Client: My target is arsenate reductase from Gammaproteobacteria: MPRKTMSATIIYHNPNCSKCRAALTLLQDKGIHADVIDYLVSTPDRHQIMTIINSGVAIEDLIRTHEDAWQALNINLHTASQDDLITAIIQHPNIMQRPIVLHQGLAFIARPPEKLLEIL

My starting antibody Fv is: VH: QVQLQESGAELMKPGASVKLSCKTSGYTFKKFYIEWLKQRPGHGLEWVGEIDPKSGSTKYNEKFKGRATFTADTSSNMAYMQLSSLTTEDSAIYYCARRPGNGYVPARYWGQGTSVTVSS VL: DIVMTQSPSSLSVSAGEKVTLSCKSSQSLLNYYFNIYFLAWYQQKPGQAPKLLIYGASNRLSGVPDRFTGSGSGTDFTLTISSVQAEDLAVYYCQNTLSPPLTFGAGTKLELK

The two are predicted to dock like this:
Amino acid sequence: MPRKTMSATIIYHNPNCSKCRAALTLLQDKGIHADVIDYLVSTPDRHQIMTIINSGVAIEDLIRTHEDAWQALNINLHTASQDDLITAIIQHPNIMQRPIVLHQGLAFIARPPEKLLEIL
Amino acid sequence: QVQLQESGAELMKPGASVKLSCKTSGYTFKKFYIEWLKQRPGHGLEWVGEIDPKSGSTKYNEKFKGRATFTADTSSNMAYMQLSSLTTEDSAIYYCARRPGNGYVPARYWGQGTSVTVSS
Amino acid sequence: DIVMTQSPSSLSVSAGEKVTLSCKSSQSLLNYYFNIYFLAWYQQKPGQAPKLLIYGASNRLSGVPDRFTGSGSGTDFTLTISSVQAEDLAVYYCQNTLSPPLTFGAGTKLELK
């Protein structure tokens, strides 16, 4: 059985993204230790992506459709299978939306970062 | 400051329709979901459904089977609920509430409620 | 639909007493990916909108007094108030937050003797 991750906070982060920096700063200001994942260096696996989407975050919202890598795939976001979309993210992590915050069993896209205040 | 201000009390006759409004301020309206809730004395709270103001996408509690209609006007930061074919069972306080929208995070910010009275 | 059943419907206690409010769901509220139960508790004081106290069955929001404790698993959940204060006079609701429709219990009214 998977071990329960109690009070763990994880942020999928791009250090060049201002909203990611703001979300991390807000967590730090609240005294919350977050495990920071630079998802462009440590690519999320299928289980990590499934964790995000099974908290009610739509897979379509995880894709940055303006990225060149996404457009080159020529995939229709609304007709493609969930598996195809997850595979696309794993193979091209720069298409993944950020920041993604997992906190005490809730997952959401912190855009704007102030959404974190809903659960802190 | 996040605020949801609901329209004033409504006195209605059976068979009529009512349209309730929820004026939002202090945040970027289209980035958060609006949900609607019904509260009758002695019956607690009922979830009526939700709307994503960005896309116009809605989900309804099946109990309200086509009688409830949610709309959102992003130019005025207004959310609306229309409830048709009123009966005395619809006499209640109706709340709008804001949710972060990309996860099942419970609502932290609520309107003050609108009283609807349906009497013959 | 997930049915939420709260008991008792009302409770009369003296200030300083410990109270335990029950909430039962018709099916498990477990989110398997987080291994956390998606259950929220709300407090509604007279004339006010509901106020969120607890999410994920046991996670207290900041600003909520630590005398409020949520617990439970599977289908059985409790809200415990360790030493009831005068300002805790309210109706308390639990809510399914696992899947729509996001159903509530009928509430437990807490009164002071």

How does it sit?

Consultant: It has no dependable pose on the target. Structures and binding effects here are all computed, not measured, and may be mistaken. Numbering runs sequentially along each chain. Binder residues carry HC or LC, for heavy or light chain; the others are the target's.

Client: The first step combines HC P100L in CDR-H3 with LC Y33W and F38L in CDR-L1, with no known contacts to go on. What's the verdict?

Consultant: Favourable: predicted binding improves, making this the reference, our best so far. HC Leu100 packs against Lys115 and Glu118. LC Trp33 covers His47, Met50, Thr51 and Asn54, hydrogen-bonding to the last, while LC Leu38 grazes Leu106. Added nonpolar surface may anchor the pose, though no single swap can be credited.

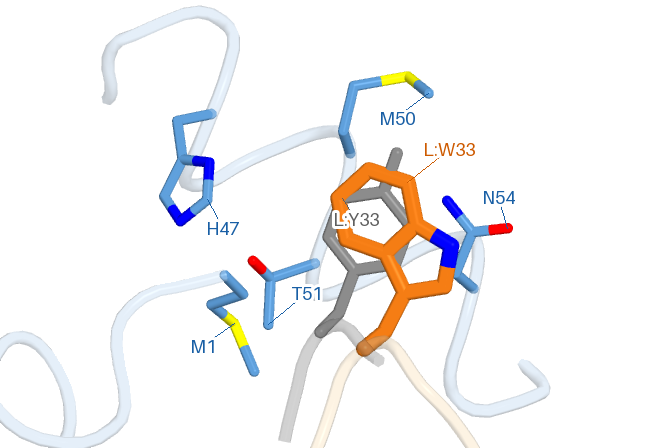
LC Y33W, old side chain gray and new orange, with target His47, Met50, Thr51 and Asn54 in blue. Dashes in these pictures mark polar contacts in a single prediction; some don't hold up in repeat predictions, and the text doesn't count them.

Client: Next come HC K31Y and F32Y in CDR-H1, plus LC F34H. HC Lys31 touches Pro112 and bonds through its backbone to Lys115; HC Phe32 touches Lys115 and Glu118; LC Phe34 touches Thr51, Ser55, Leu102 and Gly105. Is predicted binding stronger or weaker than the reference's?

Consultant: Much stronger in the model, so it becomes the reference. HC Tyr31 keeps the old contacts, HC Tyr32 rests on Pro112 and Lys115, and LC His34 hydrogen-bonds to Ser55 while touching Leu102 and Gly105. Hydrogen bonds also form from HC Leu100's backbone to Lys115 and from HC Arg108 to Glu118's backbone. Better polar pairing probably contributes.

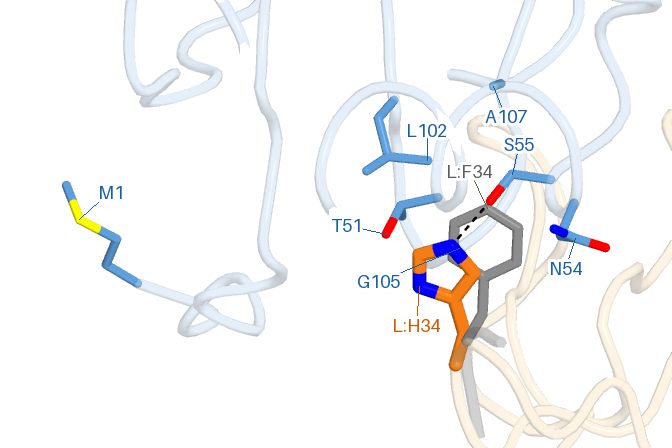
LC F34H with target Thr51, Ser55, Leu102 and Gly105.

Client: HC Tyr104, in CDR-H3, lies against Ser55, Gly56 and Leu106. Is the antibody predicted to bind better with Y104W?

Consultant: No, the prediction is worse. Tryptophan keeps those contacts and adds Asn54, so perhaps its broader ring fits awkwardly, or the hydroxyl is missed.

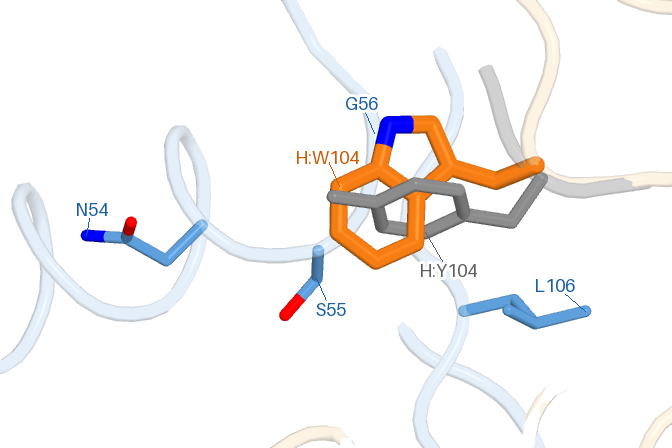
HC Y104W with target Asn54, Ser55, Gly56 and Leu106.

Client: HC Ser57, in CDR-H2, has no steady contact. What's the verdict on S57F?

Consultant: Unfavourable, with weaker predicted binding. Phenylalanine finds no lasting partner either, so contacts don't explain the drop.

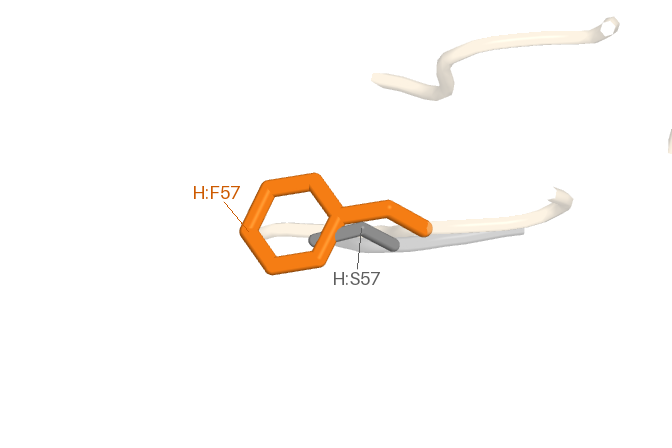
HC S57F, with no target residue near enough to draw.

Client: HC Tyr109, in CDR-H3, packs against Glu118. Is the Y109H variant modelled as stronger or weaker?

Consultant: Stronger in the prediction, and it is the new reference. Histidine only brushes Glu118. A smaller, polar ring may suit that acidic neighbour, but the contacts leave the reason open.

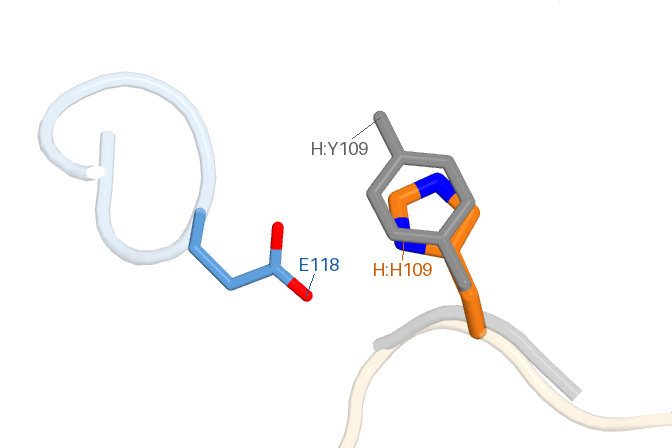
HC Y109H with target Glu118.

Client: Now combine HC S57F, Y104W and V105L. HC Ser57 is free, HC Tyr104 sits as before, and HC Val105 touches Leu106 and Ile119. Is this variant expected to bind better?

Consultant: No, far worse by prediction. HC Phe57 stays free, HC Trp104 adds Asn54, and HC Leu105 keeps valine's partners. But HC Leu100 leaves Phe108, LC Leu61 leaves Ile119, and HC Arg108 loses its bond to Leu120's backbone. Extra bulk may be prying neighbours away.

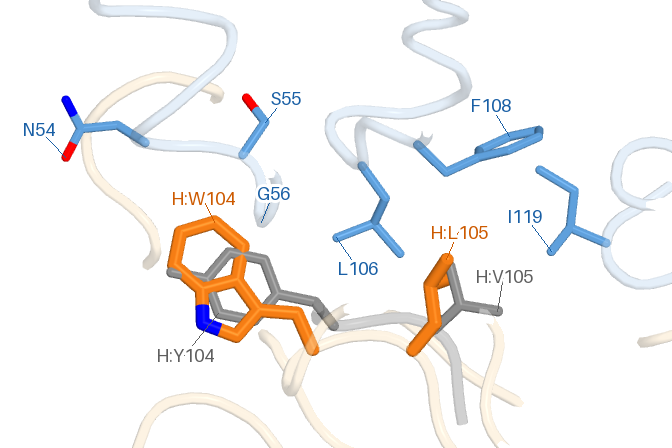
HC Y104W and V105L with target Ser55, Gly56, Leu106 and Ile119.

Client: What's the verdict on HC S57F alone in this reference, where the serine still has no partner?

Consultant: Unfavourable: modelled binding weakens. The ring again has no steady contact, offering nonpolar surface with nothing to bury it against.

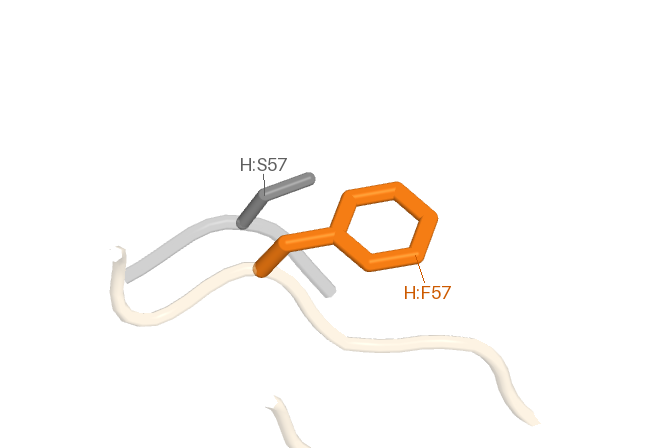
HC S57F, with no target residue within drawing range.

Client: LC His34 touches Thr51 and Gly105 and hydrogen-bonds to Ser55. Is computed binding stronger or weaker with H34K?

Consultant: Far weaker, the prediction says. Lysine holds no steady contact. LC Tyr32 gains Asn54 and LC Ile36 gains Leu106, but bonds from LC Asn31 to Asn54's backbone and HC Arg108 to Leu120's backbone disappear. This uncharged patch seems to prefer a compact ring to a flexible, charged chain.

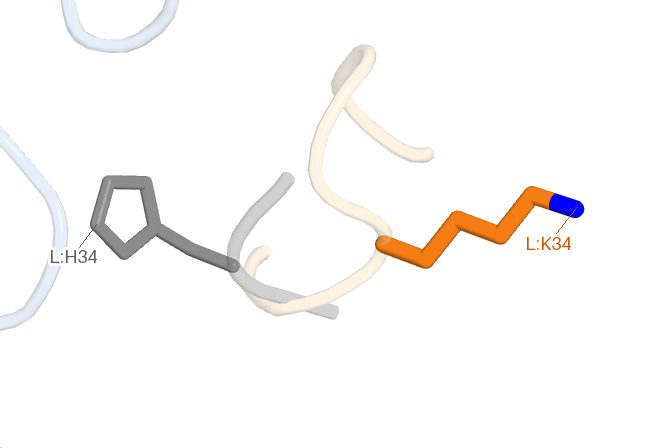
LC H34K, with the old binder overlaid on the new pose and no target residue close enough to draw.

Client: Is the antibody predicted to bind better with HC S57F, HC Y104W and LC H34K together, replacing the free serine, the tyrosine on Ser55, Gly56 and Leu106, and the histidine bonded to Ser55?

Consultant: No, it is modelled as worse. The pose shifts: HC Phe57 reaches His78, HC Trp104 keeps tyrosine's partners, and LC Lys34 has none. HC Tyr33 bonds to Asp61, but HC Asp52 also approaches that like charge. HC Val105 trades Leu106 for Phe108, and HC Arg108 loses its packing on Glu118 and bond to Leu117's backbone. The gains apparently don't cover the losses.

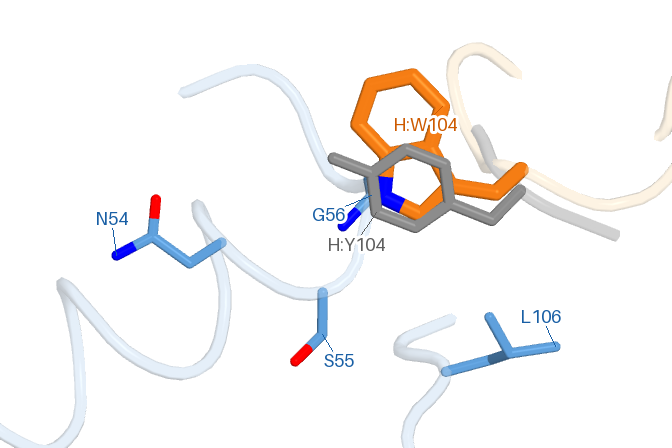
HC Y104W alongside target Asn54, Ser55, Gly56 and Leu106.

Client: HC Gly103 skims Gly56, next to HC Tyr104 and Val105, which both touch Leu106. What's the verdict on HC G103A, Y104W and V105L?

Consultant: Very unfavourable for predicted binding. HC Ala103 has no steady contact, HC Trp104 adds Asn54, and HC Leu105 keeps Leu106 and Ile119. HC Asn102 and LC His34 gain bonds to the target backbone, but HC Tyr32 leaves Pro112, LC Leu61 leaves Ile119, and HC Leu100 loses its Lys115 bond. Enlarging three adjacent residues may distort the loop.

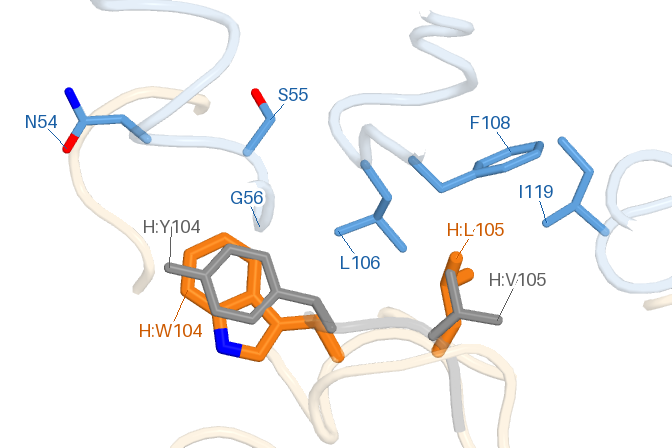
HC Y104W and V105L with target Asn54, Leu106, Phe108 and Ile119.

Client: HC Arg98 forms a salt bridge with Glu118, HC Val105 touches Leu106 and Ile119, and LC Asn31 bonds to Asn54's backbone. With HC R98L, HC V105F and LC N31T, is expected binding stronger or weaker?

Consultant: Predicted to be much weaker. HC Leu98 and LC Thr31 have no steady partners, though HC Phe105 adds Phe108. HC Tyr32 moves from Pro112 and Lys115 to Glu118, and HC Leu100's Lys115 bond goes. Losing two polar anchors is a plausible cause, but neither is tested alone.

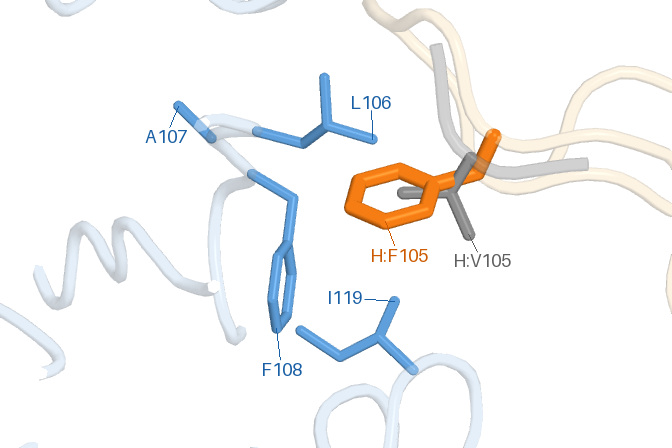
HC V105F with target Leu106, Phe108 and Ile119.

Client: Is this reference predicted to bind better with just HC Y104W, where tyrosine still meets Ser55, Gly56 and Leu106?

Consultant: No, worse in the model. Tryptophan adds Asn54, while the bonds from HC Leu100 to Lys115 and HC Arg108 to Glu118 vanish. A local gain seems to cost contacts elsewhere.

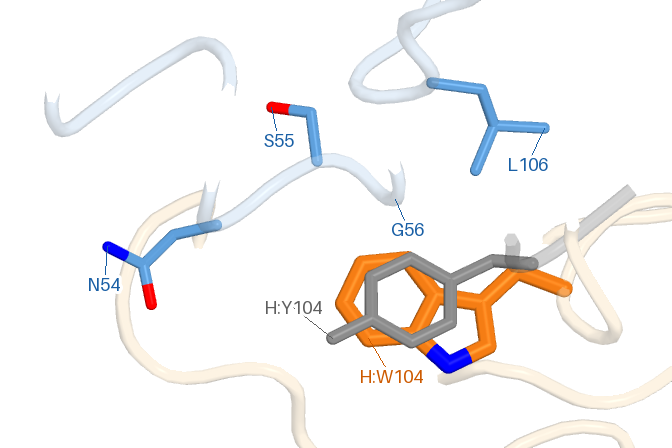
HC Y104W beside target Asn54, Ser55, Gly56 and Leu106.

Client: LC Ser62, in CDR-L2, hydrogen-bonds to Leu120's backbone through both its own backbone and its side chain. What's the verdict on S62I?

Consultant: Unfavourable; binding is expected to weaken. Isoleucine keeps the backbone bond and packs against Leu120, but has no hydroxyl, which probably matters at this polar chain end. HC Tyr32's Pro112 contact, HC Leu100's Lys115 bond and LC Leu61's Ile119 contact also go.

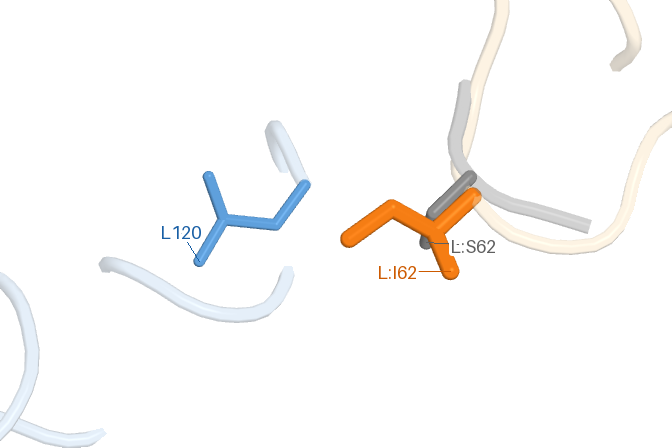
LC S62I with target Leu120.

Client: HC Tyr32 touches Pro112 and Lys115. HC Leu100 touches Phe108, Lys115 and Glu118, and HC His109 grazes Glu118. Is modelled binding stronger or weaker with HC Y32F, L100Y and H109Y?

Consultant: Far weaker in the prediction, with no reliable pose to read contacts from. Two swaps undo earlier changes, and tyrosine may be too bulky for HC Leu100's place.

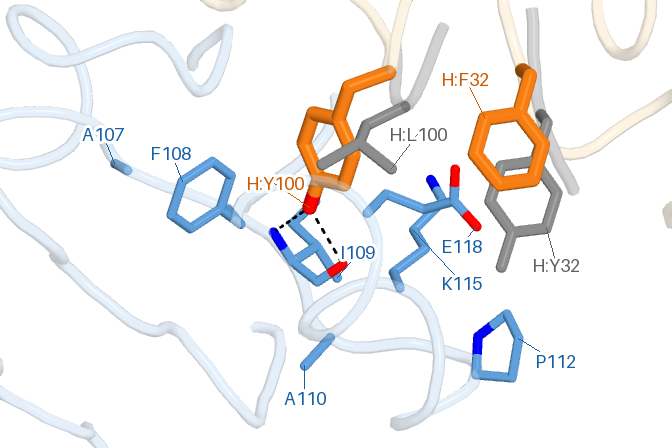
HC L100Y and Y32F with target Phe108, Pro112, Lys115 and Glu118.

Client: LC Trp33 covers His47, Met50, Thr51 and Asn54. Is the antibody expected to bind better with LC W33Y plus HC Y32F and L100Y, those two replacing the same residues beside Lys115?

Consultant: No, predicted binding is far worse, and the pose is again uncertain. Disturbing both patches together may leave too little to hold the antibody in place.

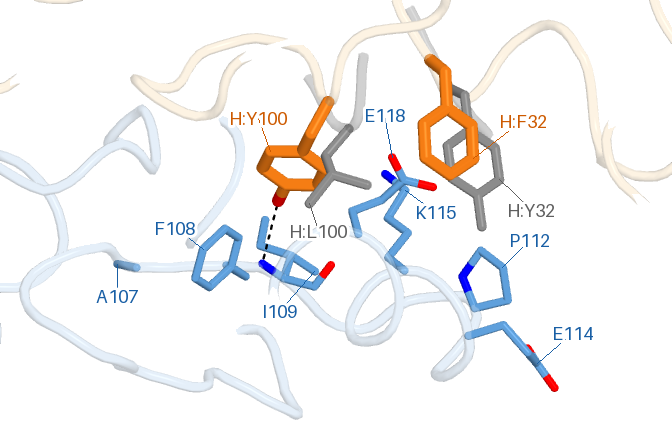
HC L100Y and Y32F with target Phe108, Glu114, Lys115 and Glu118.

Client: LC Leu61 rests on Ile119, LC Ser62 bonds to Leu120, and HC Tyr32 touches Pro112 and Lys115. What's the verdict on LC L61N and S62G with HC Y32F?

Consultant: Strongly unfavourable as computed, with no settled pose. The LC swaps remove a nonpolar side chain and a hydroxyl, plausibly loosening the grip on the target's end. HC Y32F is common to the steps that lose the pose, but it is never isolated, and an earlier reference sits on the target with phenylalanine there.

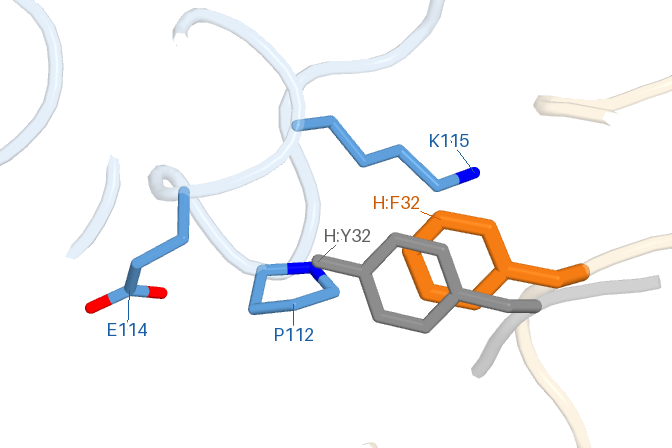
HC Y32F with target Pro112, Glu114 and Lys115.

Client: HC Asn102, in CDR-H3, lightly touches Gly56 and Asp61. Is the N102L variant computed to be stronger or weaker?

Consultant: Much weaker, by prediction. Leucine meets Ala58 instead, while HC Tyr104 leaves Gly56 and HC Tyr32 leaves Pro112. Asparagine may support the loop's shape or better suit the nearby acid.

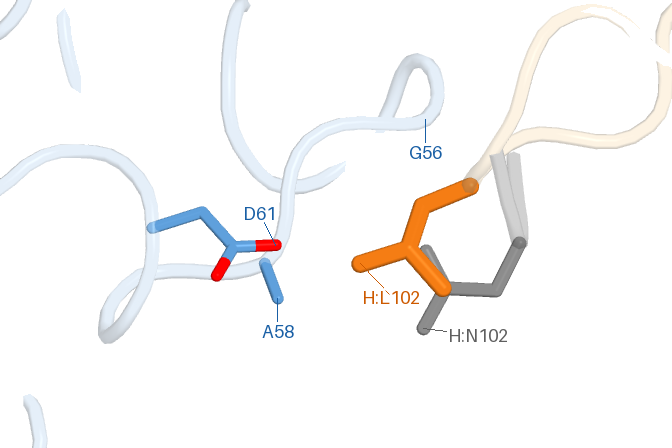
HC N102L with target Gly56, Ala58 and Asp61.

Client: Which design comes out best?

Consultant: The reference from step five, carrying HC K31Y, F32Y, P100L and Y109H with LC Y33W, F34H and F38L. It is predicted to bind far better than the start, with moderate confidence in its interface. Its sequence is: VH: QVQLQESGAELMKPGASVKLSCKTSGYTFKYYYIEWLKQRPGHGLEWVGEIDPKSGSTKYNEKFKGRATFTADTSSNMAYMQLSSLTTEDSAIYYCARRLGNGYVPARHWGQGTSVTVSS VL: DIVMTQSPSSLSVSAGEKVTLSCKSSQSLLNYWHNIYLLAWYQQKPGQAPKLLIYGASNRLSGVPDRFTGSGSGTDFTLTISSVQAEDLAVYYCQNTLSPPLTFGAGTKLELK

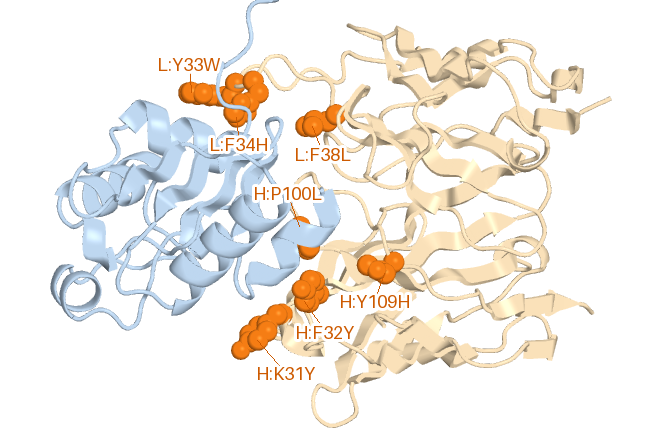
The whole final complex, target pale blue and binder pale orange, with side chains changed from the start as orange spheres.

Client: So what does this target want?

Consultant: The predictions favour gripping two helical patches and the strands between them. Along His47 to Ser55, they favour LC Trp33's broad ring, with LC His34 and Asn31 supplying hydrogen bonds. Around Pro112 to Glu118, they favour aromatic HC Tyr31 and Tyr32, aliphatic HC Leu100, HC Arg98's positive charge and histidine at HC 109. Leu106 and Ile119 take nonpolar packing from HC Tyr104 and Val105 and LC Tyr55 and Leu61, while the terminal backbone takes hydrogen bonds from HC Arg108 and LC Ser62. Several of these preferences rest only on contacts or combined swaps.

The predictions argue against extra bulk at HC 103 to 105, phenylalanine at HC 57, lysine at LC 34, and greasy replacements for HC Asn102 or LC Ser62.